User: The target is an LppP/LprE family lipoprotein from Kocuria tytonis, possibly a single domain of it: MARWGGTLPRPFSGGSTTDNAWDLDSADTSTYNKCAELSWITLTVKGATASSPHVVLLFHNNEYVGTTTIDSFGFEPTVVRVDTSTLDIIYHYMLTGDSNAQPSGLAHSTYTWDFRTDVLSEHGDLPPGQK

The starting binder is an antibody Fv: VH: QVQLVQSGAEVKKPGASVKVSCKASGYTFTDLNIHWVRQAPGQGLEWMGTIAPILGGTNYAQKFQGRVSMTRDTSTSTVYMELSSLRYEDTAVYYCARNGYEERGGYWIQRGNVFDYWGQGTLVTVSS VL: QSVLTQPASVSGSPGQSITISCTGTSSDIGGYDVVSWYQQHPGKAPKLMIYEVSKRPSGVSSRFSGSKSGNTASLTISGLQAEDEADYYCFSKDDSYRRVFGGGTKLTVL

This is the structural model for those sequences.
Amino acid sequence: MARWGGTLPRPFSGGSTTDNAWDLDSADTSTYNKCAELSWITLTVKGATASSPHVVLLFHNNEYVGTTTIDSFGFEPTVVRVDTSTLDIIYHYMLTGDSNAQPSGLAHSTYTWDFRTDVLSEHGDLPPGQK
Amino acid sequence: QVQLVQSGAEVKKPGASVKVSCKASGYTFTDLNIHWVRQAPGQGLEWMGTIAPILGGTNYAQKFQGRVSMTRDTSTSTVYMELSSLRYEDTAVYYCARNGYEERGGYWIQRGNVFDYWGQGTLVTVSS
Amino acid sequence: QSVLTQPASVSGSPGQSITISCTGTSSDIGGYDVVSWYQQHPGKAPKLMIYEVSKRPSGVSSRFSGSKSGNTASLTISGLQAEDEADYYCFSKDDSYRRVFGGGTKLTVL
């Protein structure tokens, strides 16, 4: 099994960045529920605009367990709790003719934590070219 | 090279506190959780708790609630474990250990019961 | 209170296979597929040998295998070698998300 370095993506690929490019100090933690089997916190950069890089951190019972995507993505996603172990996420992306403030592309994914195996499963779509 | 390098051995009196450091290198410090595990002389391994460096969240074993505090300093890539109100039975080697992880399709996850890299251990001796 | 029971010691001769058991309950070993196994030589930090019941990390010999049946996890070492002489610990979680090591097994290669 190939071991991928479990590296949180940098907000801006290919460019020079500081050691702490994500805005960890100002993260909105109101989305976190330590009593849920799966919770999230969305990160972006300082001074973010609508299309700035985002990442969604995932938590299982008060422990950080990973991210919903390998790469960062633009626009704040819509995250909806389905139940204690399941999140629905709508990613937004630009389609031809959109303004930067009003992306009309939607990609819908569902993330489920399996407490028996400590495995996250994903079903659905990511934005085009996203992994 | 992933490394976890711990602070040196300590000798403490009963009732004192000890603070052990664990400096991580060779990977992005905030990506993976760090656990603390101790081993009394001639005894087995005992899980004490974990810290997630990304936001500083902690989970402690019930046995140590109220006596243990885990913190981190992201600027130095270092986690700390402080154990207070020391007793003779707290004499042990204290290890830090990194969470393992697995890549899946479009995401990656940590495996909370997998410790893939360990520090060298720090002997803490509690004696009068 | 979760307790993972291992035999205190096992022994074998070079070339033989041996199995180390780790017995819990339906609330830990039986209920979750997360057991991991660690090898510890004297004076050294533990080393991960098996995770998630039967998975082997990169760099661990295929002579090491893991399995589980009911409430008992097993580590099997085939083709015993002198360097396999060490202590072995299982590790798992329970329904209360408590994490616990087994008591440890000393393997002697005769």

Where is the site?

Expert: It centres on two stretches of target strand and loop, Leu57 to Ile70 and Trp113 to Glu122, which mix hydrophobic and charged side chains. All structures and binding effects here are computed, not measured. HC and LC mark the binder's heavy and light chains, and residues without either label are the target's. Numbering is sequential along each chain, not by an antibody scheme.

User: Is HC Tyr101→Ile tolerated without loss of affinity?

Expert: Yes, predicted affinity is about unchanged. Neither the aromatic ring nor its branched replacement keeps a lasting contact with the target from this CDR-H3 position. The starting design remains the current lead.

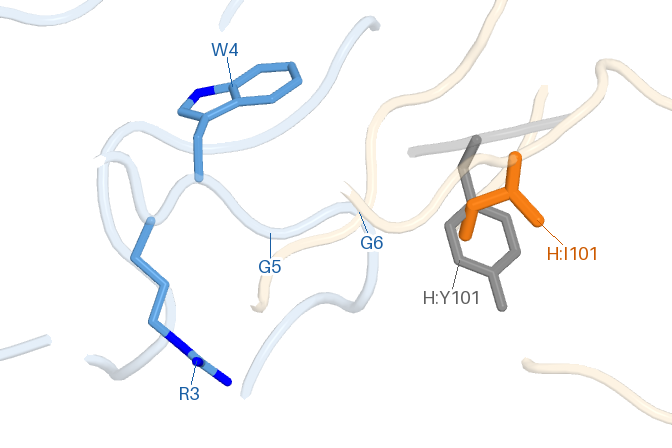
HC Tyr101→Ile, with the old side chain in gray, the new one in orange, and target Arg3, Trp4, Gly5 and Gly6 in blue. Each close-up shows one of several predicted models, with close polar atoms joined by dashes; the text follows the consensus of the predictions, so the two can differ.

User: Is the HC Gly100→Ala mutant expected to keep, gain or lose binding?

Expert: It is expected to gain binding, and becomes the current lead. Neither residue engages the target consistently, so direct contacts do not explain this. Further along CDR-H3, HC Glu103 now rests against Ile70. Alanine allows fewer backbone conformations than glycine and may steady the loop.

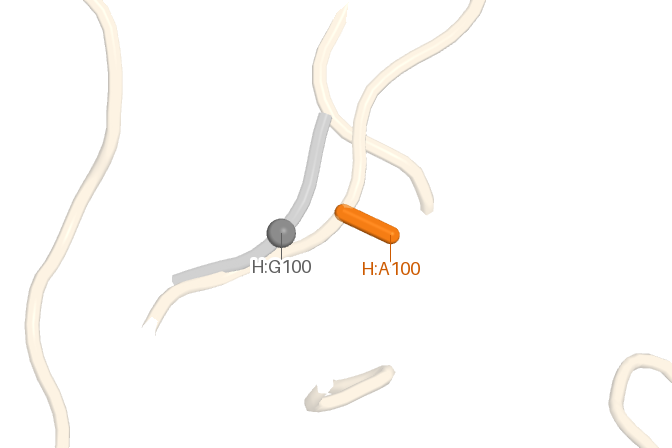
HC Gly100→Ala, with no target residue near enough to be drawn.

User: Is binding gained or reduced with HC Asn59→Lys?

Expert: Neither, in the prediction. This CDR-H2 residue trades a hydrogen bond to Glu63 for a salt bridge with it. The binder also repositions, bringing HC Tyr101 onto Trp4 and LC Lys68 near the similarly charged Arg116. Exchanging one polar interaction for another may offer little net benefit, and the current lead keeps asparagine.

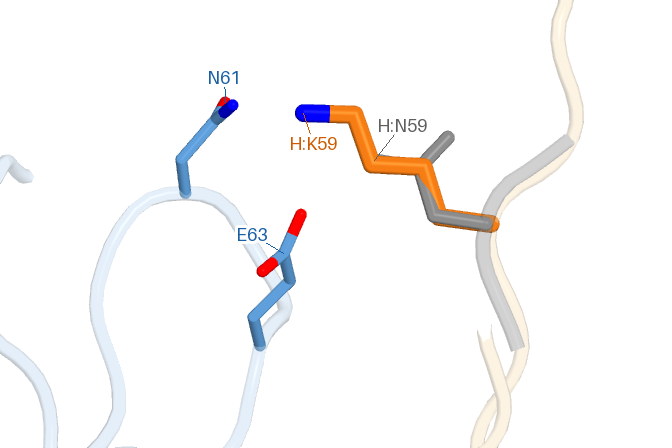
HC Asn59→Lys beside target Asn61 and Glu63.

User: Tag the LC Gly31→Glu mutant as better, worse or a tie.

Expert: A predicted tie. The CDR-L1 glycine only grazes Arg116, whereas glutamate lies against Phe115 and makes a backbone hydrogen bond to Arg116. Losses elsewhere may cancel this: HC Asn59 no longer presses against Glu63, and LC Lys93 loses its hydrogen bond to the Phe115 backbone. The mutation is dropped.

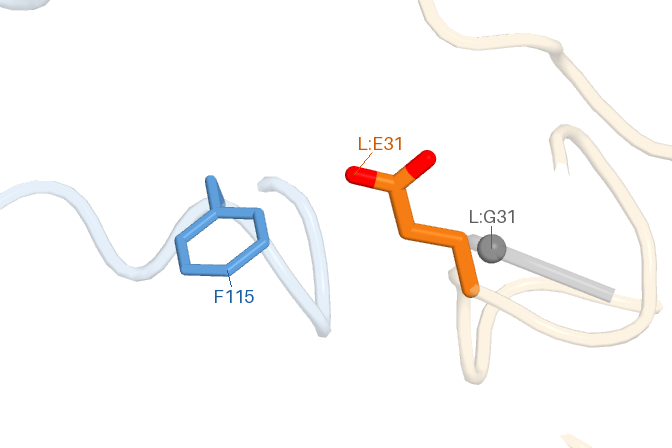
LC Gly31→Glu beside target Phe115.

User: Is HC Trp108→Gly tolerated without loss of affinity?

Expert: Yes, modelled affinity stays about level. The tryptophan only skims Val65, Gly66, Thr67 and Ile70. With glycine, the binder resettles and forms a backbone-to-backbone hydrogen bond with Thr67, and LC Asp33 gains a salt bridge to Arg116. However, HC Glu103 and HC Gly106 lose their hold on Ile70. The trade appears even, and the current lead stands.

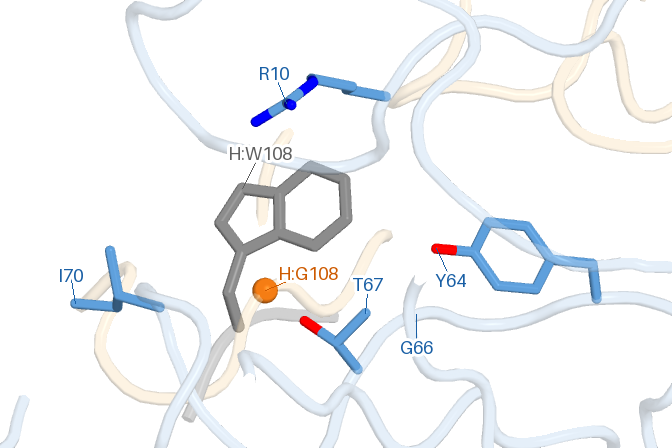
HC Trp108→Gly with target Arg10, Tyr64, Gly66, Thr67 and Ile70.

User: Should the HC Gly105→Asp mutant keep, gain or lose binding?

Expert: It is predicted to keep it. A faint contact with Ile70 gives way to faint ones with Leu126 and Lys131, without a salt bridge. As the binder moves, HC Tyr107 switches its hydrogen bond from the backbone of Leu120 to that of Glu122. The aspartate seems to add little and is not carried forward.

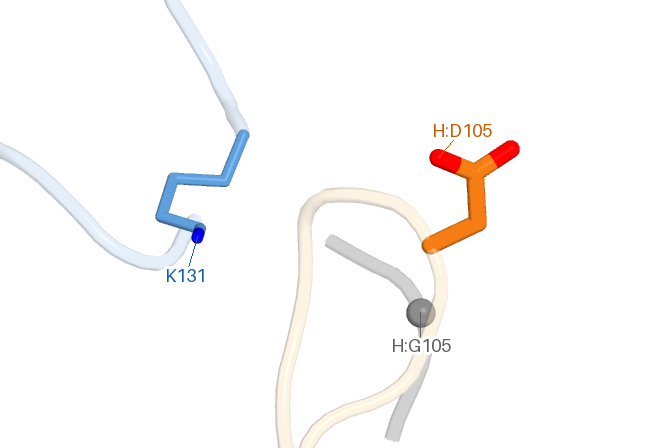
HC Gly105→Asp near target Lys131.

User: Is binding gained or reduced with HC Gly112→Ile?

Expert: Gained, according to the prediction. Glycine makes no persistent contact, while isoleucine reaches from CDR-H3 to Glu63, Val65, Trp113 and Asp118. It probably fills empty space, covering the hydrophobic valine and tryptophan. HC Leu55 also meets Leu8 and HC Trp108 settles against Ile70, although HC Asn59 lets go of Glu63. This mutant becomes the current lead.

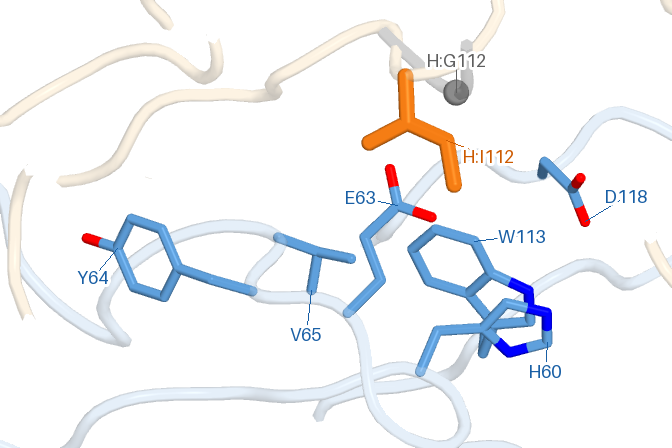
HC Gly112→Ile among target His60, Glu63, Tyr64, Val65, Trp113 and Asp118.

User: Is HC Trp108→Leu better, worse or a tie?

Expert: A computed tie. Tryptophan now lies against Gly66 and Ile70, while the smaller leucine only brushes Arg10, Thr67 and Ile70. The binder reorients, gaining contacts with Phe12 and a salt bridge from HC Asp31 to Arg10, while HC Leu55 leaves Trp4 and Leu8. These changes may balance out, and tryptophan stays.

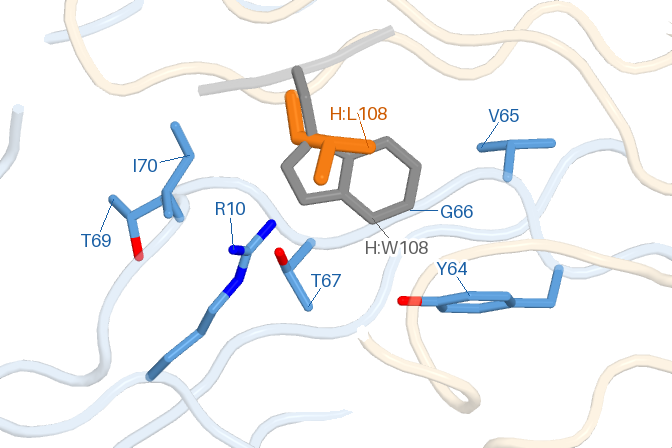
HC Trp108→Leu with target residues including Arg10, Gly66, Thr67 and Ile70.

User: Is HC Ile54→Tyr tolerated without loss of affinity?

Expert: No, predicted affinity falls. The CDR-H2 isoleucine sits against Pro9 and Tyr64. Tyrosine keeps both and adds Leu8 and Leu57, so the contacts alone do not explain the loss. Its larger ring or polar hydroxyl may fit this mostly hydrophobic patch poorly. The current lead is unchanged.

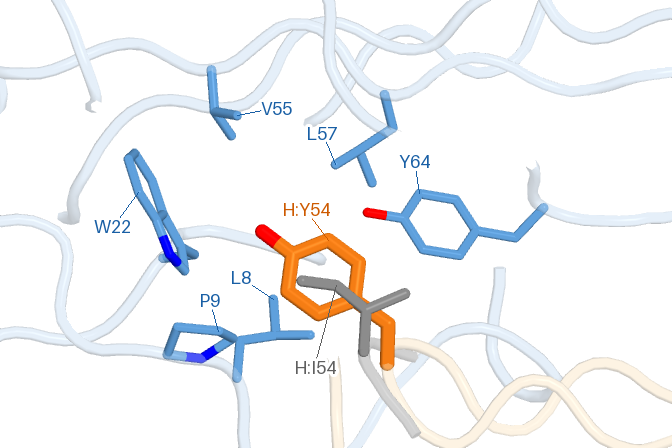
HC Ile54→Tyr with target Leu8, Pro9, Trp22, Val55, Leu57 and Tyr64.

User: Would you expect HC Glu103→Val to keep, gain or lose binding?

Expert: It is expected to keep it. In the current lead the glutamate has no dependable contact, and valine only just reaches Ile70. HC Asn59 gains a hydrogen bond to Asn62. Valine suits a hydrophobic neighbour, but the touch may be too light to matter, and this mutant is not adopted.

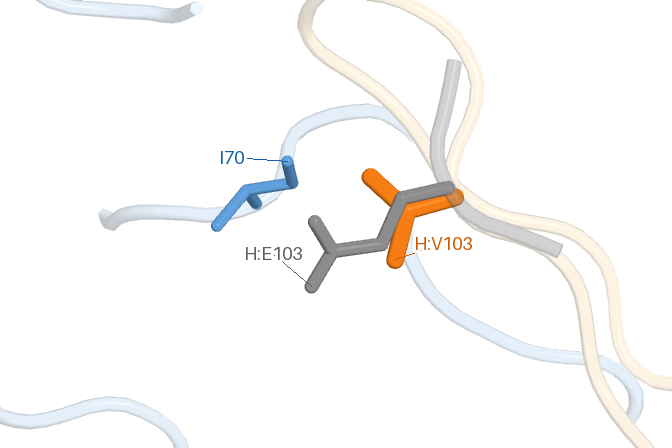
HC Glu103→Val beside target Ile70.

User: Is binding gained or reduced with HC Ile54→Ser?

Expert: Reduced, in the model. Firm contact with Pro9 and Tyr64 becomes glancing contact with Gly5 through Leu8 and Tyr64, although HC Leu55 gains Phe59. With both serine and tyrosine faring worse, this position seems to prefer a medium-sized nonpolar side chain. Isoleucine stays.

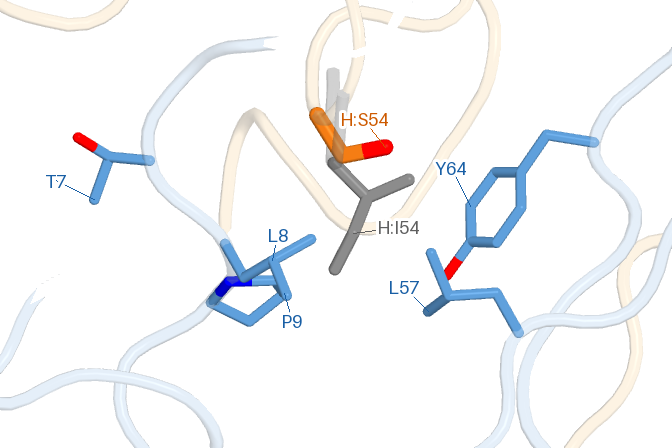
HC Ile54→Ser with target Thr7, Leu8, Pro9, Leu57 and Tyr64.

User: Tag the mutant combining HC Glu103→Val and HC Arg111→Tyr: better, worse or tie?

Expert: Better, as predicted, and it becomes the current lead. Valine now sits against Ile70, which the glutamate does not hold, and tyrosine covers Val119, which arginine only grazes. LC Val34 gains contact with Asp118, while HC Leu55 loses Leu8. Both mutations replace a charge beside a hydrophobic target residue. Since the valine alone ties, the tyrosine appears necessary for the gain, though it may depend on having the valine too.

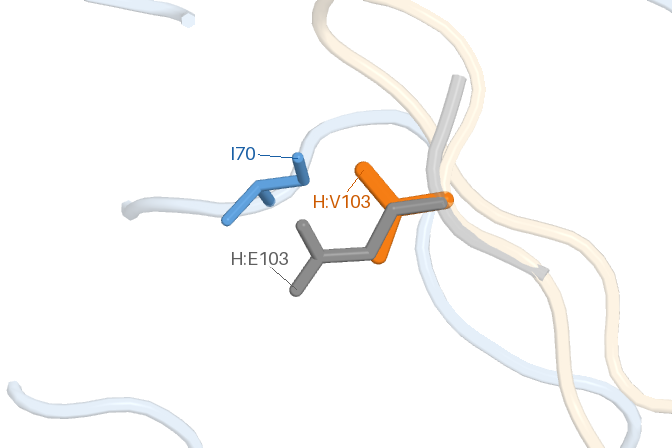
HC Glu103→Val in the double mutant, beside target Ile70.

User: Is HC Ile112→Arg tolerated without loss of affinity?

Expert: Yes, computed affinity is about the same. Arginine retains isoleucine's contacts with Trp113 and Asp118, exchanges Val65 for His60, and forms salt bridges with Glu63 and Asp118. LC Val34 loses its contact with Asp118. Charge pairing plausibly makes up for the lost hydrophobic contact, suggesting two ways to occupy this space. The current lead keeps isoleucine.

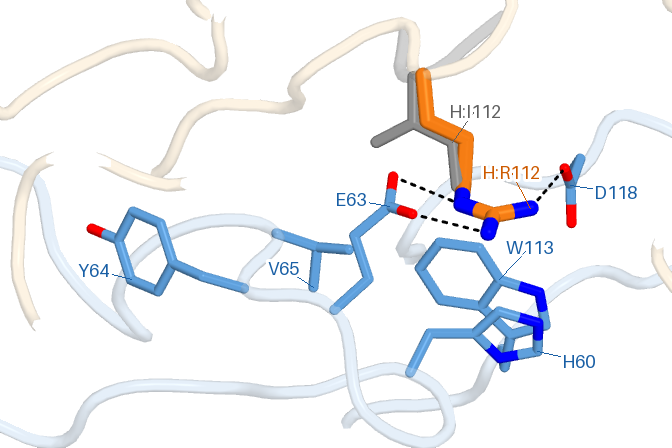
HC Ile112→Arg among target His60, Glu63, Tyr64, Val65, Trp113 and Asp118.

User: Is the HC Thr30→Asp mutant likely to keep, gain or lose binding?

Expert: It is predicted to keep it. Both residues make only marginal contact with Tyr64 from CDR-H1, and the added charge finds no partner. The current lead stands.

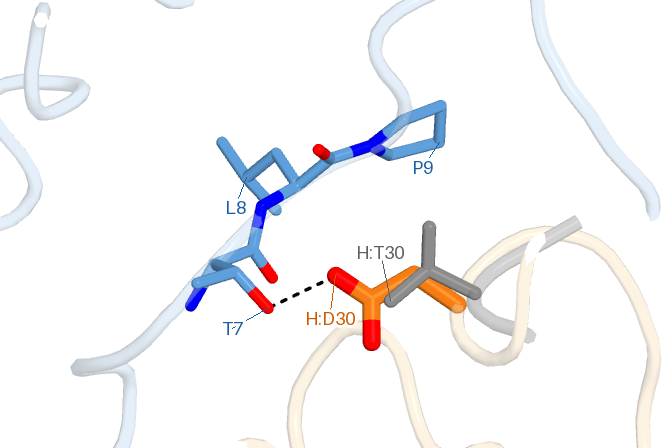
HC Thr30→Asp near target Thr7, Leu8 and Pro9.

User: Is binding gained or reduced with HC Tyr107→Leu plus HC Ile112→Leu?

Expert: Predicted binding is reduced. HC Leu107 lies along Leu120, Ser121 and Glu122, as the tyrosine does. HC Leu112 keeps Trp113 and gains His60, but gives up Val65 and Asp118. Elsewhere, HC Gly106 loses its backbone hydrogen bond with Ile70, and HC Trp108 loses its hydrogen bond to Thr67 and its contact with Ile70. Although HC Asn59 bonds to Glu63 again, CDR-H3 seems less well seated. Neither mutation can be blamed separately, and both are dropped.

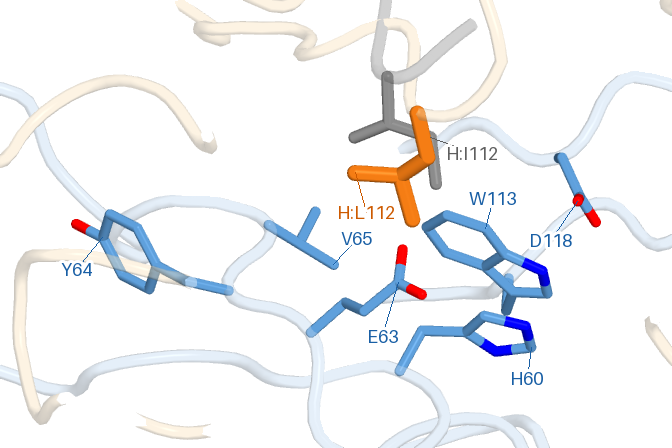
HC Ile112→Leu among target His60, Glu63, Tyr64, Val65, Trp113 and Asp118.

User: Is HC Tyr111→Ser with LC Val34→Leu better, worse or a tie?

Expert: Worse, by prediction. Serine loses the tyrosine's contact with Val119, and leucine only skims Thr117 and Asp118, where valine fits closely. The binder changes position, HC Ile109 leaves Val119, HC Ile112 leaves Val65, and HC Asn113 loses its hydrogen bond to Asp118. A looser fit around Asp118 and Val119 is a plausible cause, but the two mutations' shares are unknown. Neither is kept.

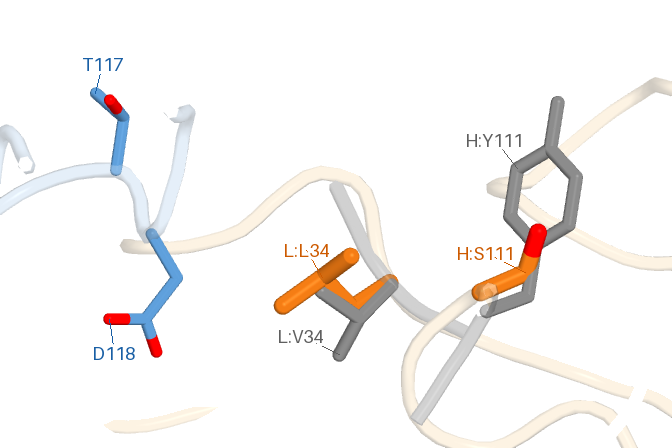
LC Val34→Leu and HC Tyr111→Ser near target Thr117 and Asp118, with the old binder superimposed on the new pose.

User: Which design is best overall?

Expert: The current lead, carrying HC Gly100→Ala, HC Glu103→Val, HC Arg111→Tyr and HC Gly112→Ile. It is predicted to be far better than the start, and its interface is modelled with confidence.

Its sequence is: VH: QVQLVQSGAEVKKPGASVKVSCKASGYTFTDLNIHWVRQAPGQGLEWMGTIAPILGGTNYAQKFQGRVSMTRDTSTSTVYMELSSLRYEDTAVYYCARNAYEVRGGYWIQYINVFDYWGQGTLVTVSS VL: QSVLTQPASVSGSPGQSITISCTGTSSDIGGYDVVSWYQQHPGKAPKLMIYEVSKRPSGVSSRFSGSKSGNTASLTISGLQAEDEADYYCFSKDDSYRRVFGGGTKLTVL

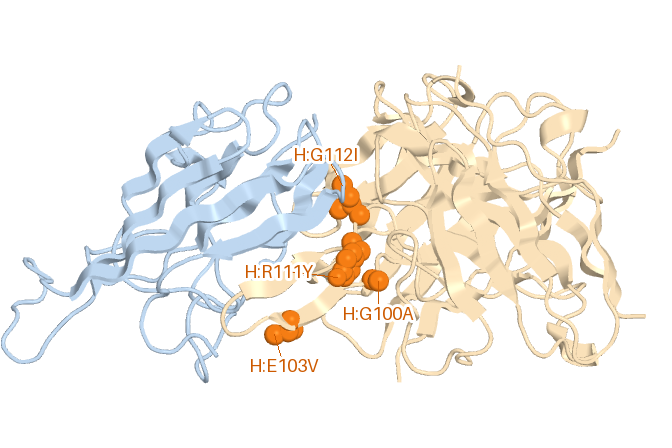
The final complex, with the target in pale blue, the binder in pale orange, and side chains that differ from the start as orange spheres.

User: What does this target want from a binder?

Expert: The predictions favor a CDR-H3 that covers the target's hydrophobic residues. HC position 112 wants a side chain reaching Trp113 and Asp118, either isoleucine, which also meets Val65, or arginine, which pairs with the nearby acids. Aromatic HC Tyr111 on Val119 is favored together with nonpolar HC Val103 on Ile70, and HC Ala100 may support the loop's shape. HC Gly106, HC Tyr107, HC Trp108 and HC Ile109 extend this surface, though the tryptophan is replaceable.

In CDR-H2, the predictions favor medium-sized, nonpolar HC Ile54 against Tyr64, beside HC Leu55 on Leu24, Leu57 and Phe59. Polar contacts persist without being tested by mutation: HC Asn33 with the Tyr64 backbone, HC Asn113 and LC Lys93 with Asp118, LC Asp33 with Arg116, and LC Arg99 with Glu63.

They disfavor tyrosine or serine at HC position 54, paired leucines at HC positions 107 and 112, and HC Ser111 combined with LC Leu34. Added charges only tie in these mutants, even when they form salt bridges.